The target was the 4Fe-4S dicluster domain-containing protein from Ellagibacter isourolithinifaciens.

Target sequence: MTGKAMLLDYQWCTGCHSCEVACQMEHGYKDGRSGVVVSTIGPWDLDDGMWQYDNVVNFTNLCDFCAGRAALGKGPSCVQHCQANALKFGDPLELAVEAASGHKKLLIVP

Starting minibinder, 78 residues: QSEAERRSMDLILSLVEKKLNSDDANERLYIFVDIRLVSSSGSSKIIIDADIILYRRNDDGDVVPVYQHYFHSEIILN

The two are predicted to dock like this:
Amino acid sequence: MTGKAMLLDYQWCTGCHSCEVACQMEHGYKDGRSGVVVSTIGPWDLDDGMWQYDNVVNFTNLCDFCAGRAALGKGPSCVQHCQANALKFGDPLELAVEAASGHKKLLIVP
Amino acid sequence: QSEAERRSMDLILSLVEKKLNSDDANERLYIFVDIRLVSSSGSSKIIIDADIILYRRNDDGDVVPVYQHYFHSEIILN
Repeated sequence: MTGKAMLLDYQWCTGCHSCEVACQMEHGYKDGRSGVVVSTIGPWDLDDGMWQYDNVVNFTNLCDFCAGRAALGKGPSCVQHCQANALKFGDPLELAVEAASGHKKLLIVP
Repeated sequence: QSEAERRSMDLILSLVEKKLNSDDANERLYIFVDIRLVSSSGSSKIIIDADIILYRRNDDGDVVPVYQHYFHSEIILN
């Protein structure tokens, strides 16, 4: 449907939840519903003295990837409002190349 | 670039192309990629991890994984 993908560079995601608020304001959701959800992984120790503490952004069934904004030539509200610039929405193959050469990348192809 | 990096990129691109050719609106493809340098006690290595998960909504409306593949490679640096 969209022909596009979302790339999260979760090395940079701070877990600030601005993407959730932007989604709620764009679509008028109430009562804590959102098309985007931030989840925290960790903190905990890994076996070799490494540790994990990450924030990951996922997209619920309410998310239509801002189709209304796309019709006006705009990108998703969550992407625009991510202050860490951790989210990109674009060509799936270009973003796949970026993901495949990176550290802490999540590629979502709807 | 190393052979392992080339193979992981080829795998990821192939999976994305396959998903783009799919008409199944109930599918989402997730690919987690982590290429990191690990150094300890005077040794270094590059770790390449990719966790590929295809999620699908079942008849009950639950989103479940229907395919998962984990690719792991280590390249020792001298």

Nothing here was measured; every structure and outcome is a prediction.

## Candidate 1: Ile12→Val

Ile12, in the binder's first helix, rested against target Ala100. Shortening it to valine came out far ahead in the prediction, and this candidate became the running best. Val12 contacted both Ala96 and Ala100 of the target. Nearby, binder Ser8 now met target Ala100 and hydrogen-bonded to its backbone, while binder Glu5 reached target Ser101. Alanines make a fairly flat helical surface, so removing one carbon may have let the two helices settle together more closely.

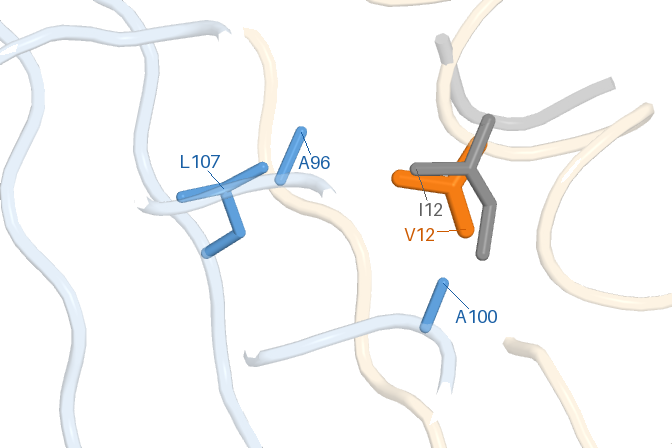
Binder Ile12→Val, with the old side chain in gray, the new one in orange, and target Ala96, Ala100 and Leu107 in blue. Each close-up shows one of several predicted models, with close polar atoms joined by dashes; the description keeps to bonds found in a majority of the models.

## Candidate 2: Val63→Asp

Val63, on the binder's third strand, lay against target Asn61. Replacing it with aspartate was predicted to be neutral, so the running best kept valine. Asp63 only grazed target Phe59, Thr60 and Asn61. Since the valine's packing could be given up at no apparent cost, this contact was probably peripheral.

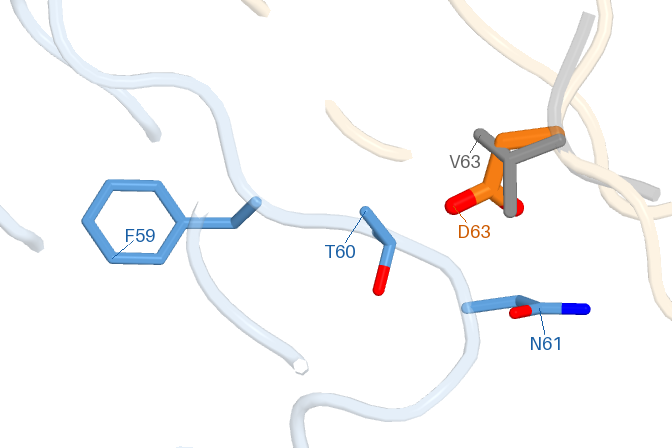
Binder Val63→Asp beside target Phe59, Thr60 and Asn61.

## Candidate 3: Val12→Ala, Phe32→Glu and Lys45→Pro

Binder Val12 sat on target Ala96 and Ala100, and Phe32, on the binder's first strand, leaned on target Tyr10 and Leu106. Lys45, on its second strand, had no lasting target contact. The three substitutions together ranked far worse and were discarded.

The complex could not be modelled reliably, leaving no new contacts to interpret. Each change is a plausible culprit: alanine offers less packing surface, glutamate puts a charge against a hydrophobic patch, and proline removes a backbone NH that a strand may need. This candidate could not separate their effects.

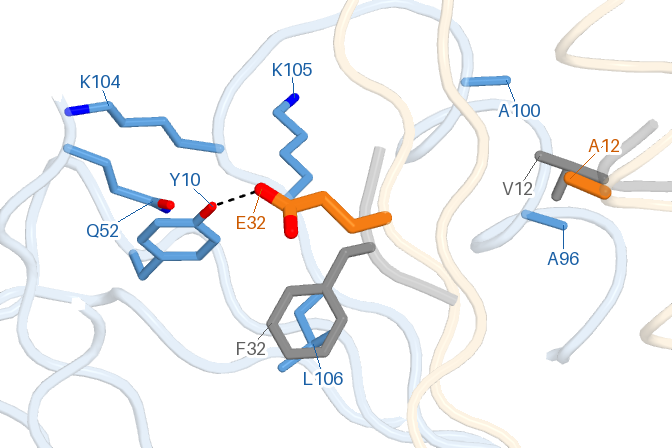
Binder Phe32→Glu and Val12→Ala, with target residues including Tyr10, Ala96, Ala100 and Leu106.

## Candidate 4: Lys45→Leu

Binder Lys45, which had no steady partner on the target, was next changed on its own to leucine. The candidate was predicted to bind far worse, and lysine stayed.

Leu45 did not engage the target either, but the binder shifted position. Its Glu5 and Ser8 lost their contacts with target Ser101 and Ala100, while its Val16, Arg28 and Leu29 gained packing against target Leu93, Phe59 and Val109, respectively. The effect was apparently indirect, and the contacts do not explain what caused the shift.

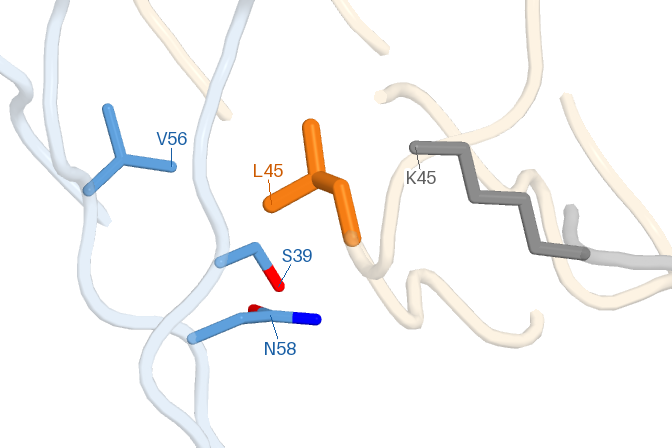
Binder Lys45→Leu, with the old binder laid onto the new pose and target Ser39, Val56 and Asn58 drawn.

## Candidate 5: Tyr30→Ile

Tyr30, on the binder's first strand, nestled among target Asn58, Leu106 and Ile108, with hydrogen bonds to Asn58 and the backbone of target Phe59. Isoleucine here was predicted to be severely damaging and was not kept.

Of those contacts, Ile30 retained only the packing against target Ile108. Binder Arg28 also lost hydrogen bonds to the backbone of target Thr60 and Cys63. Isoleucine generally suits a strand, but it probably lacked the reach for this site, and its side chain cannot hydrogen-bond.

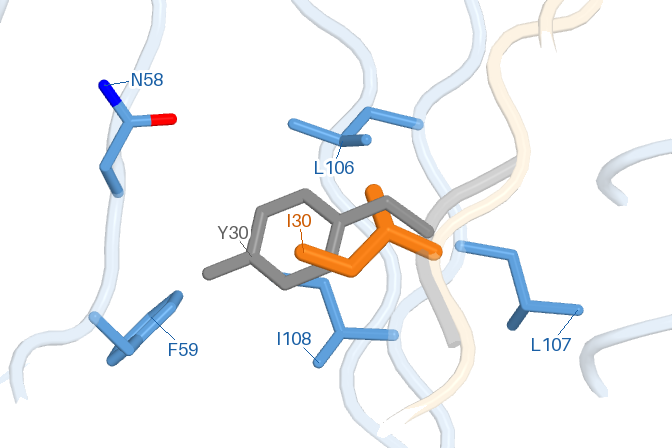
Binder Tyr30→Ile among target Asn58, Phe59, Leu106 and Ile108.

## Candidate 6: Met9→Ile

Met9, in the binder's helix, spanned target Val97 and Ala100. With isoleucine in its place, the design came out far behind in the prediction, leaving the running best unchanged.

Ile9 reached only target Ala100. Binder Leu13 picked up target Leu93 and Val97, but binder Glu5 and Ser8 lost their hold. A likely reason is that isoleucine, shorter and branched next to the backbone, could not stretch along the target helix as a flexible chain can.

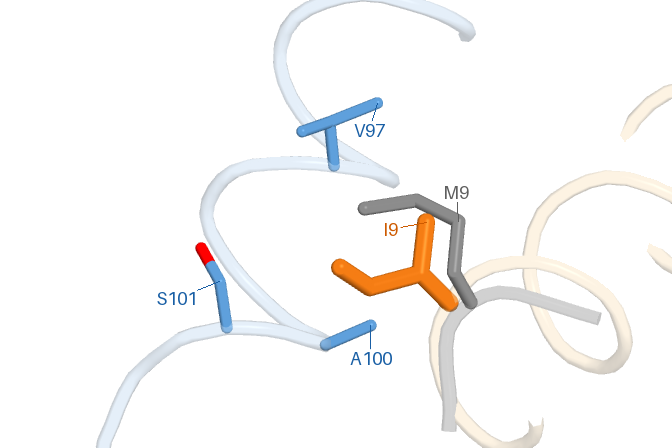
Binder Met9→Ile facing target Val97, Ala100 and Ser101.

## Candidate 7: Tyr30→Trp

This substitution enlarged the ring of binder Tyr30, which bridged target Asn58 and Phe59 on one side and Leu106 and Ile108 on the other. It ranked far worse than the running best and was dropped. No dependable binding arrangement emerged. The bulkier indole may not have fitted, and its NH would be unlikely to reproduce the hydrogen-bond geometry of a tyrosine hydroxyl.

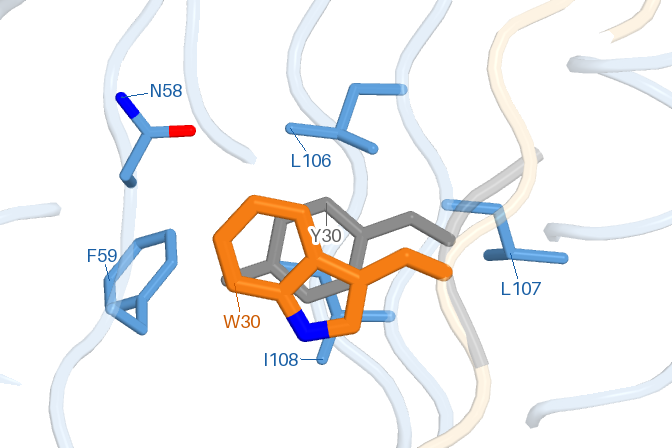
Binder Tyr30→Trp with target Asn58, Phe59, Leu106 and Ile108.

## Candidate 8: Leu20→Pro

Leu20, late in the binder's helix, covered target Pro92 and Leu93. Proline at this position was predicted to be strongly deleterious, so leucine remained. The binder's placement became uncertain. Proline cannot donate a helical backbone hydrogen bond and has little reach, so it may have distorted the helix while also removing a hydrophobic contact.

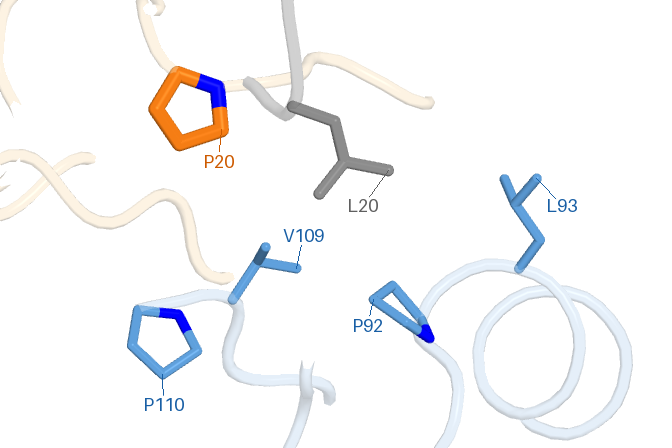
Binder Leu20→Pro, with the variant laid onto the earlier design's pose near target Pro92, Leu93, Val109 and Pro110.

## Candidate 9: Leu20→Gln

The same binder leucine, lying on target Pro92 and Leu93, was changed to glutamine. This candidate was also predicted to bind far worse and was set aside, again without a trustworthy model of the complex.

Glutamine is comfortable in helices, which makes the comparison with proline useful. The simplest explanation covering both is that this position needed leucine's nonpolar bulk.

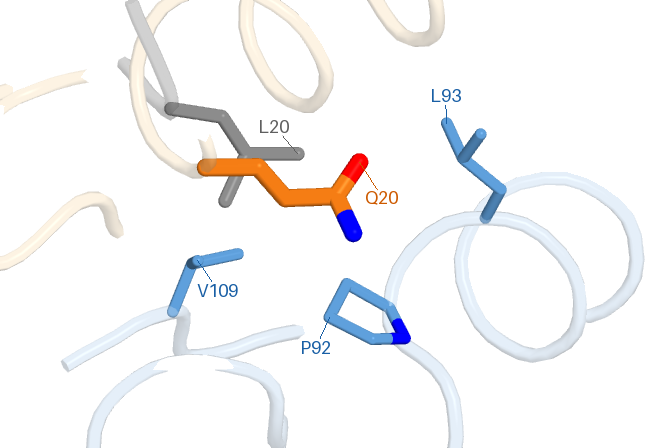
Binder Leu20→Gln next to target Pro92, Leu93 and Val109.

## Candidate 10: Tyr30→Phe, Phe32→Met and Ile35→Pro

All three substitutions fell on the binder's first strand. There, Tyr30 hydrogen-bonded to target Asn58 and Phe59, Phe32 contacted target Tyr10 and Leu106, and Ile35 touched target Ser101 while pairing backbone to backbone with target Gly102. The combination ranked far worse and was not carried forward.

Its binding mode was unresolved. Losing the tyrosine hydroxyl, losing the aromatic ring at position 32, or disrupting backbone pairing with proline could each have contributed, but none was tested alone.

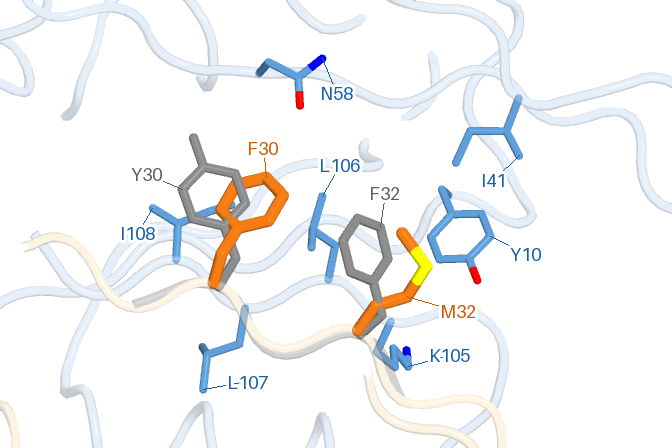
Binder Tyr30→Phe and Phe32→Met, with target residues including Tyr10, Asn58, Leu106 and Ile108.

## Candidate 11: Ser8→Leu

Ser8, in the binder's helix, touched target Ala100 and hydrogen-bonded to its backbone. Leucine here was predicted to be beneficial, and it joined Val12 in the running best.

Leu8 merely brushed target Ala100, without the hydrogen bond. Elsewhere, binder Val16, Arg28 and Leu29 gained packing against target Leu93, Ile108 and Val109, respectively. Arg28 gave up its bonds to target Thr60 and Cys63, and binder Glu5 left target Ser101. Leucine favors helices more than serine does, so a steadier helix is a possible reason; its own slight contact hardly explains the gain.

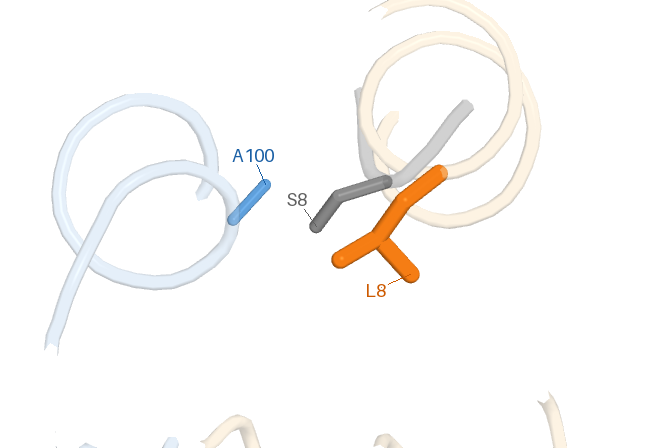
Binder Ser8→Leu beside target Ala100.

## Candidate 12: Asn21→Glu, Ser43→Leu and Tyr55→Glu

Asn21 lay in the binder's helix, and Ser43 and Tyr55 on its second strand, none in consistent contact with the target. The candidate came out ahead in the prediction, and all three substitutions entered the running best.

The new residues made no steady target contacts either, and binder Leu20 lost its packing against target Leu93. The interface therefore does not account for the improvement. An effect on the binder's fold or overall charge is conceivable, but no single substitution can take the credit.

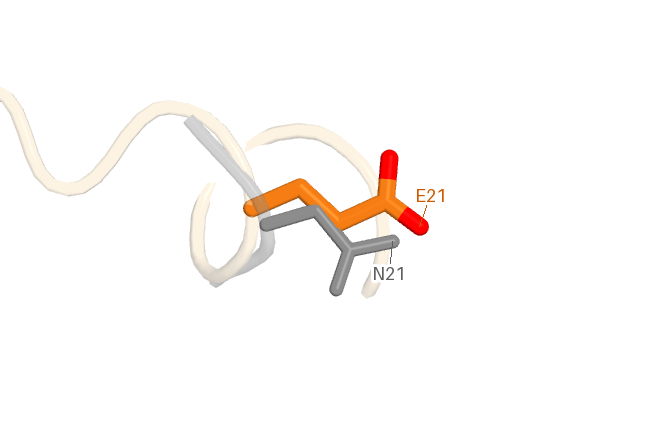
Binder Asn21→Glu, with no target residue close enough to be drawn.

## Candidate 13: Met9→Arg

Binder Met9, still lying across target Val97 and Ala100, was replaced by arginine. The change was predicted to be tolerated, with no real gain, so the running best kept methionine.

Arg9 only skimmed those two residues, while binder Leu13 gained contact with target Val97. Set beside the isoleucine result, this suggests that a long, flexible chain mattered more here than hydrophobicity, although the two substitutions were made in different backgrounds.

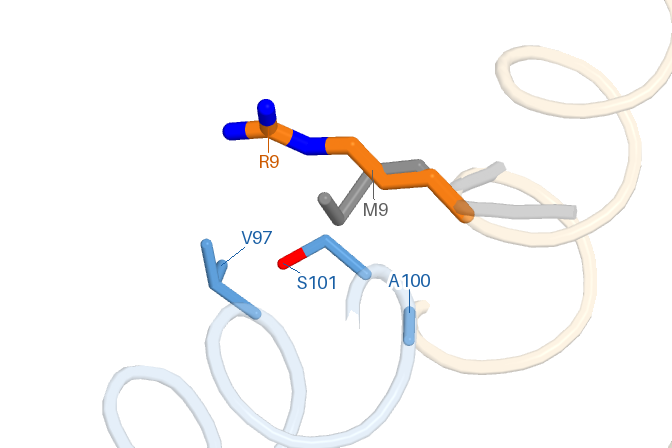
Binder Met9→Arg facing target Val97, Ala100 and Ser101.

## Candidate 14: Glu17→Asp, Glu27→Pro and Asp34→Glu

Glu17, in the binder's helix, had a glancing contact with target Leu93, as did Glu27, on its first strand, with target Pro110. Binder Asp34 hydrogen-bonded to target His103 and to the backbone of target Lys104, against which it also rested. This candidate fell far behind in the prediction and was discarded.

It could not be placed on the target with any certainty. Aspartate may have weakened the helix, proline may have bent the strand, or the longer glutamate may have overshot its hydrogen-bond partners. Their individual roles remained unknown.

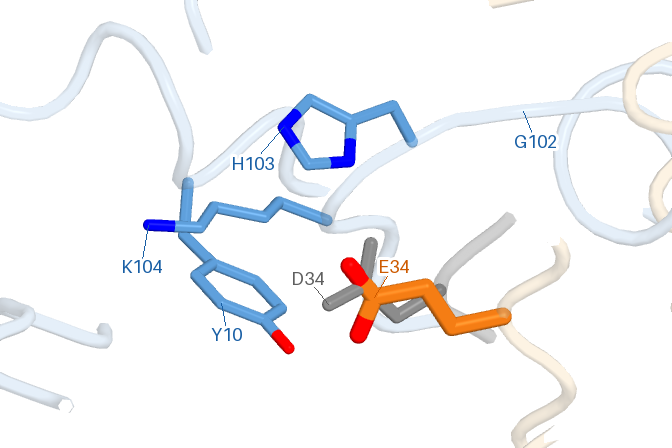
Binder Asp34→Glu, with the variant laid onto the earlier design's pose near target Tyr10, Gly102, His103 and Lys104.

## Candidate 15: Val12→Ile, Arg28→Gly and Arg36→Tyr

Binder Val12 contacted target Ala96 and Ala100. On the binder's first strand, Arg28 lay along target Phe59 and Ile108 and hydrogen-bonded to the Phe59 backbone, while Arg36 just reached target His103. With all three replaced, the design ranked worse, and the running best stood.

Ile12 kept both alanine contacts, Gly28 only grazed target Val109 and Pro110, and Tyr36 brushed target Met50 and His103. Binder Tyr30 lost target Leu106, and binder Ile35 lost its backbone hydrogen bond to target His103. Removing the Arg28 side chain plausibly hurt, and candidate 1 had already favored valine over isoleucine, but the blame cannot be apportioned.

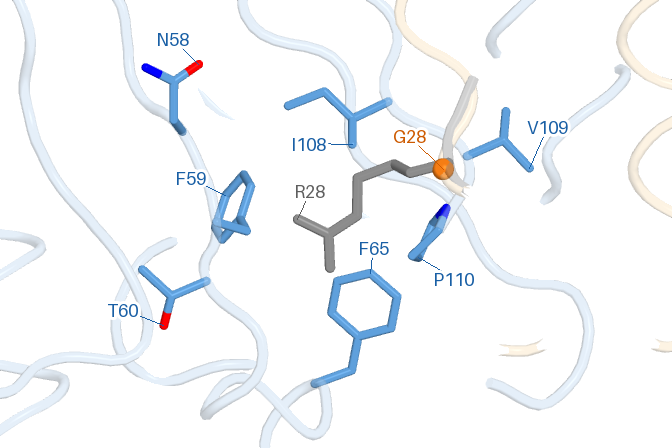
Binder Arg28→Gly, with target residues including Phe59, Ile108, Val109 and Pro110.

## Candidate 16: Leu8→Met

Binder Leu8, in light contact with target Ala100, was changed to methionine. The result was predicted to bind worse, so leucine was retained.

Met8 touched target Ala100 just as lightly. Farther away, binder Arg28 traded target Ile108 for Phe65 and the backbone of Thr60 and Cys63, and binder Tyr30 lost both its packing and its hydrogen bond with target Asn58. That loss may have mattered, though how position 8 brought it about is unclear. Methionine also favors helices, so helix preference alone probably does not explain this position.

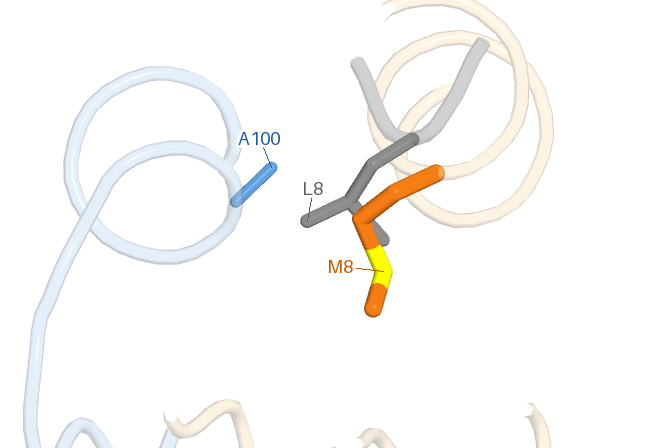
Binder Leu8→Met beside target Ala100.

## The resulting design

Candidate 12 was the overall best, carrying Ser8→Leu, Ile12→Val, Asn21→Glu, Ser43→Leu and Tyr55→Glu. It ranked far better than the starting design, and its interface was predicted with confidence.

Final sequence: QSEAERRLMDLVLSLVEKKLESDDANERLYIFVDIRLVSSSGLSKIIIDADIILERRNDDGDVVPVYQHYFHSEIILN

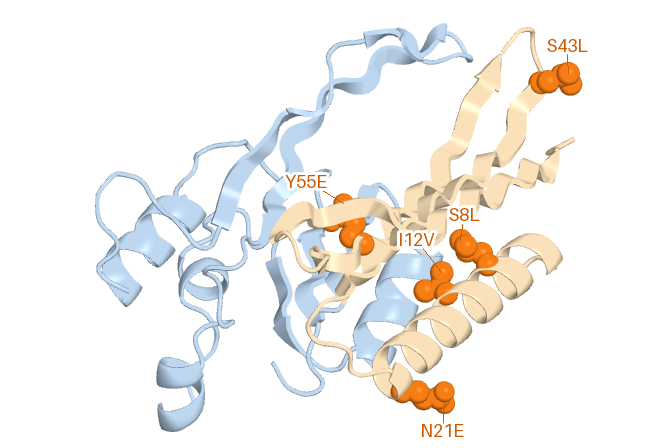
The whole final complex, with the target in pale blue, the binder in pale orange, and side chains that differ from the start as orange spheres.

## What the predictions favored

The predictions favored a binder that paired a strand with the target's last strand and laid a helix against the adjacent target helix. Binder Leu29, Ile31, Val33 and Ile35 formed the backbone hydrogen bonds, along target Gly102 to Val109. At binder position 30, tyrosine was preferred, apparently for combining hydrophobic packing with a hydrogen bond to target Asn58. The best design also kept binder Arg28 against target Phe59, aromatic Phe32 against target Tyr10 and Leu106, and short, polar Asp34 at target His103, although these three were only changed in combinations.

On the binder's helix, the predictions favored compact valine at 12 opposite the target's alanines, a long flexible chain at 9, and leucine at 8 and 20. Binder Val16 and Lys19 added contacts around target Val109 but were never varied.

The changes to avoid, by these predictions, were isoleucine at binder position 9 or 12, isoleucine or tryptophan at 30, and glutamine or proline at 20. Every candidate that put proline in a strand also ranked far worse, though always alongside other substitutions. Positions without target contacts deserved care too: binder Lys45→Leu was strongly disfavored, while Glu21, Leu43 and Glu55 were favored as a group.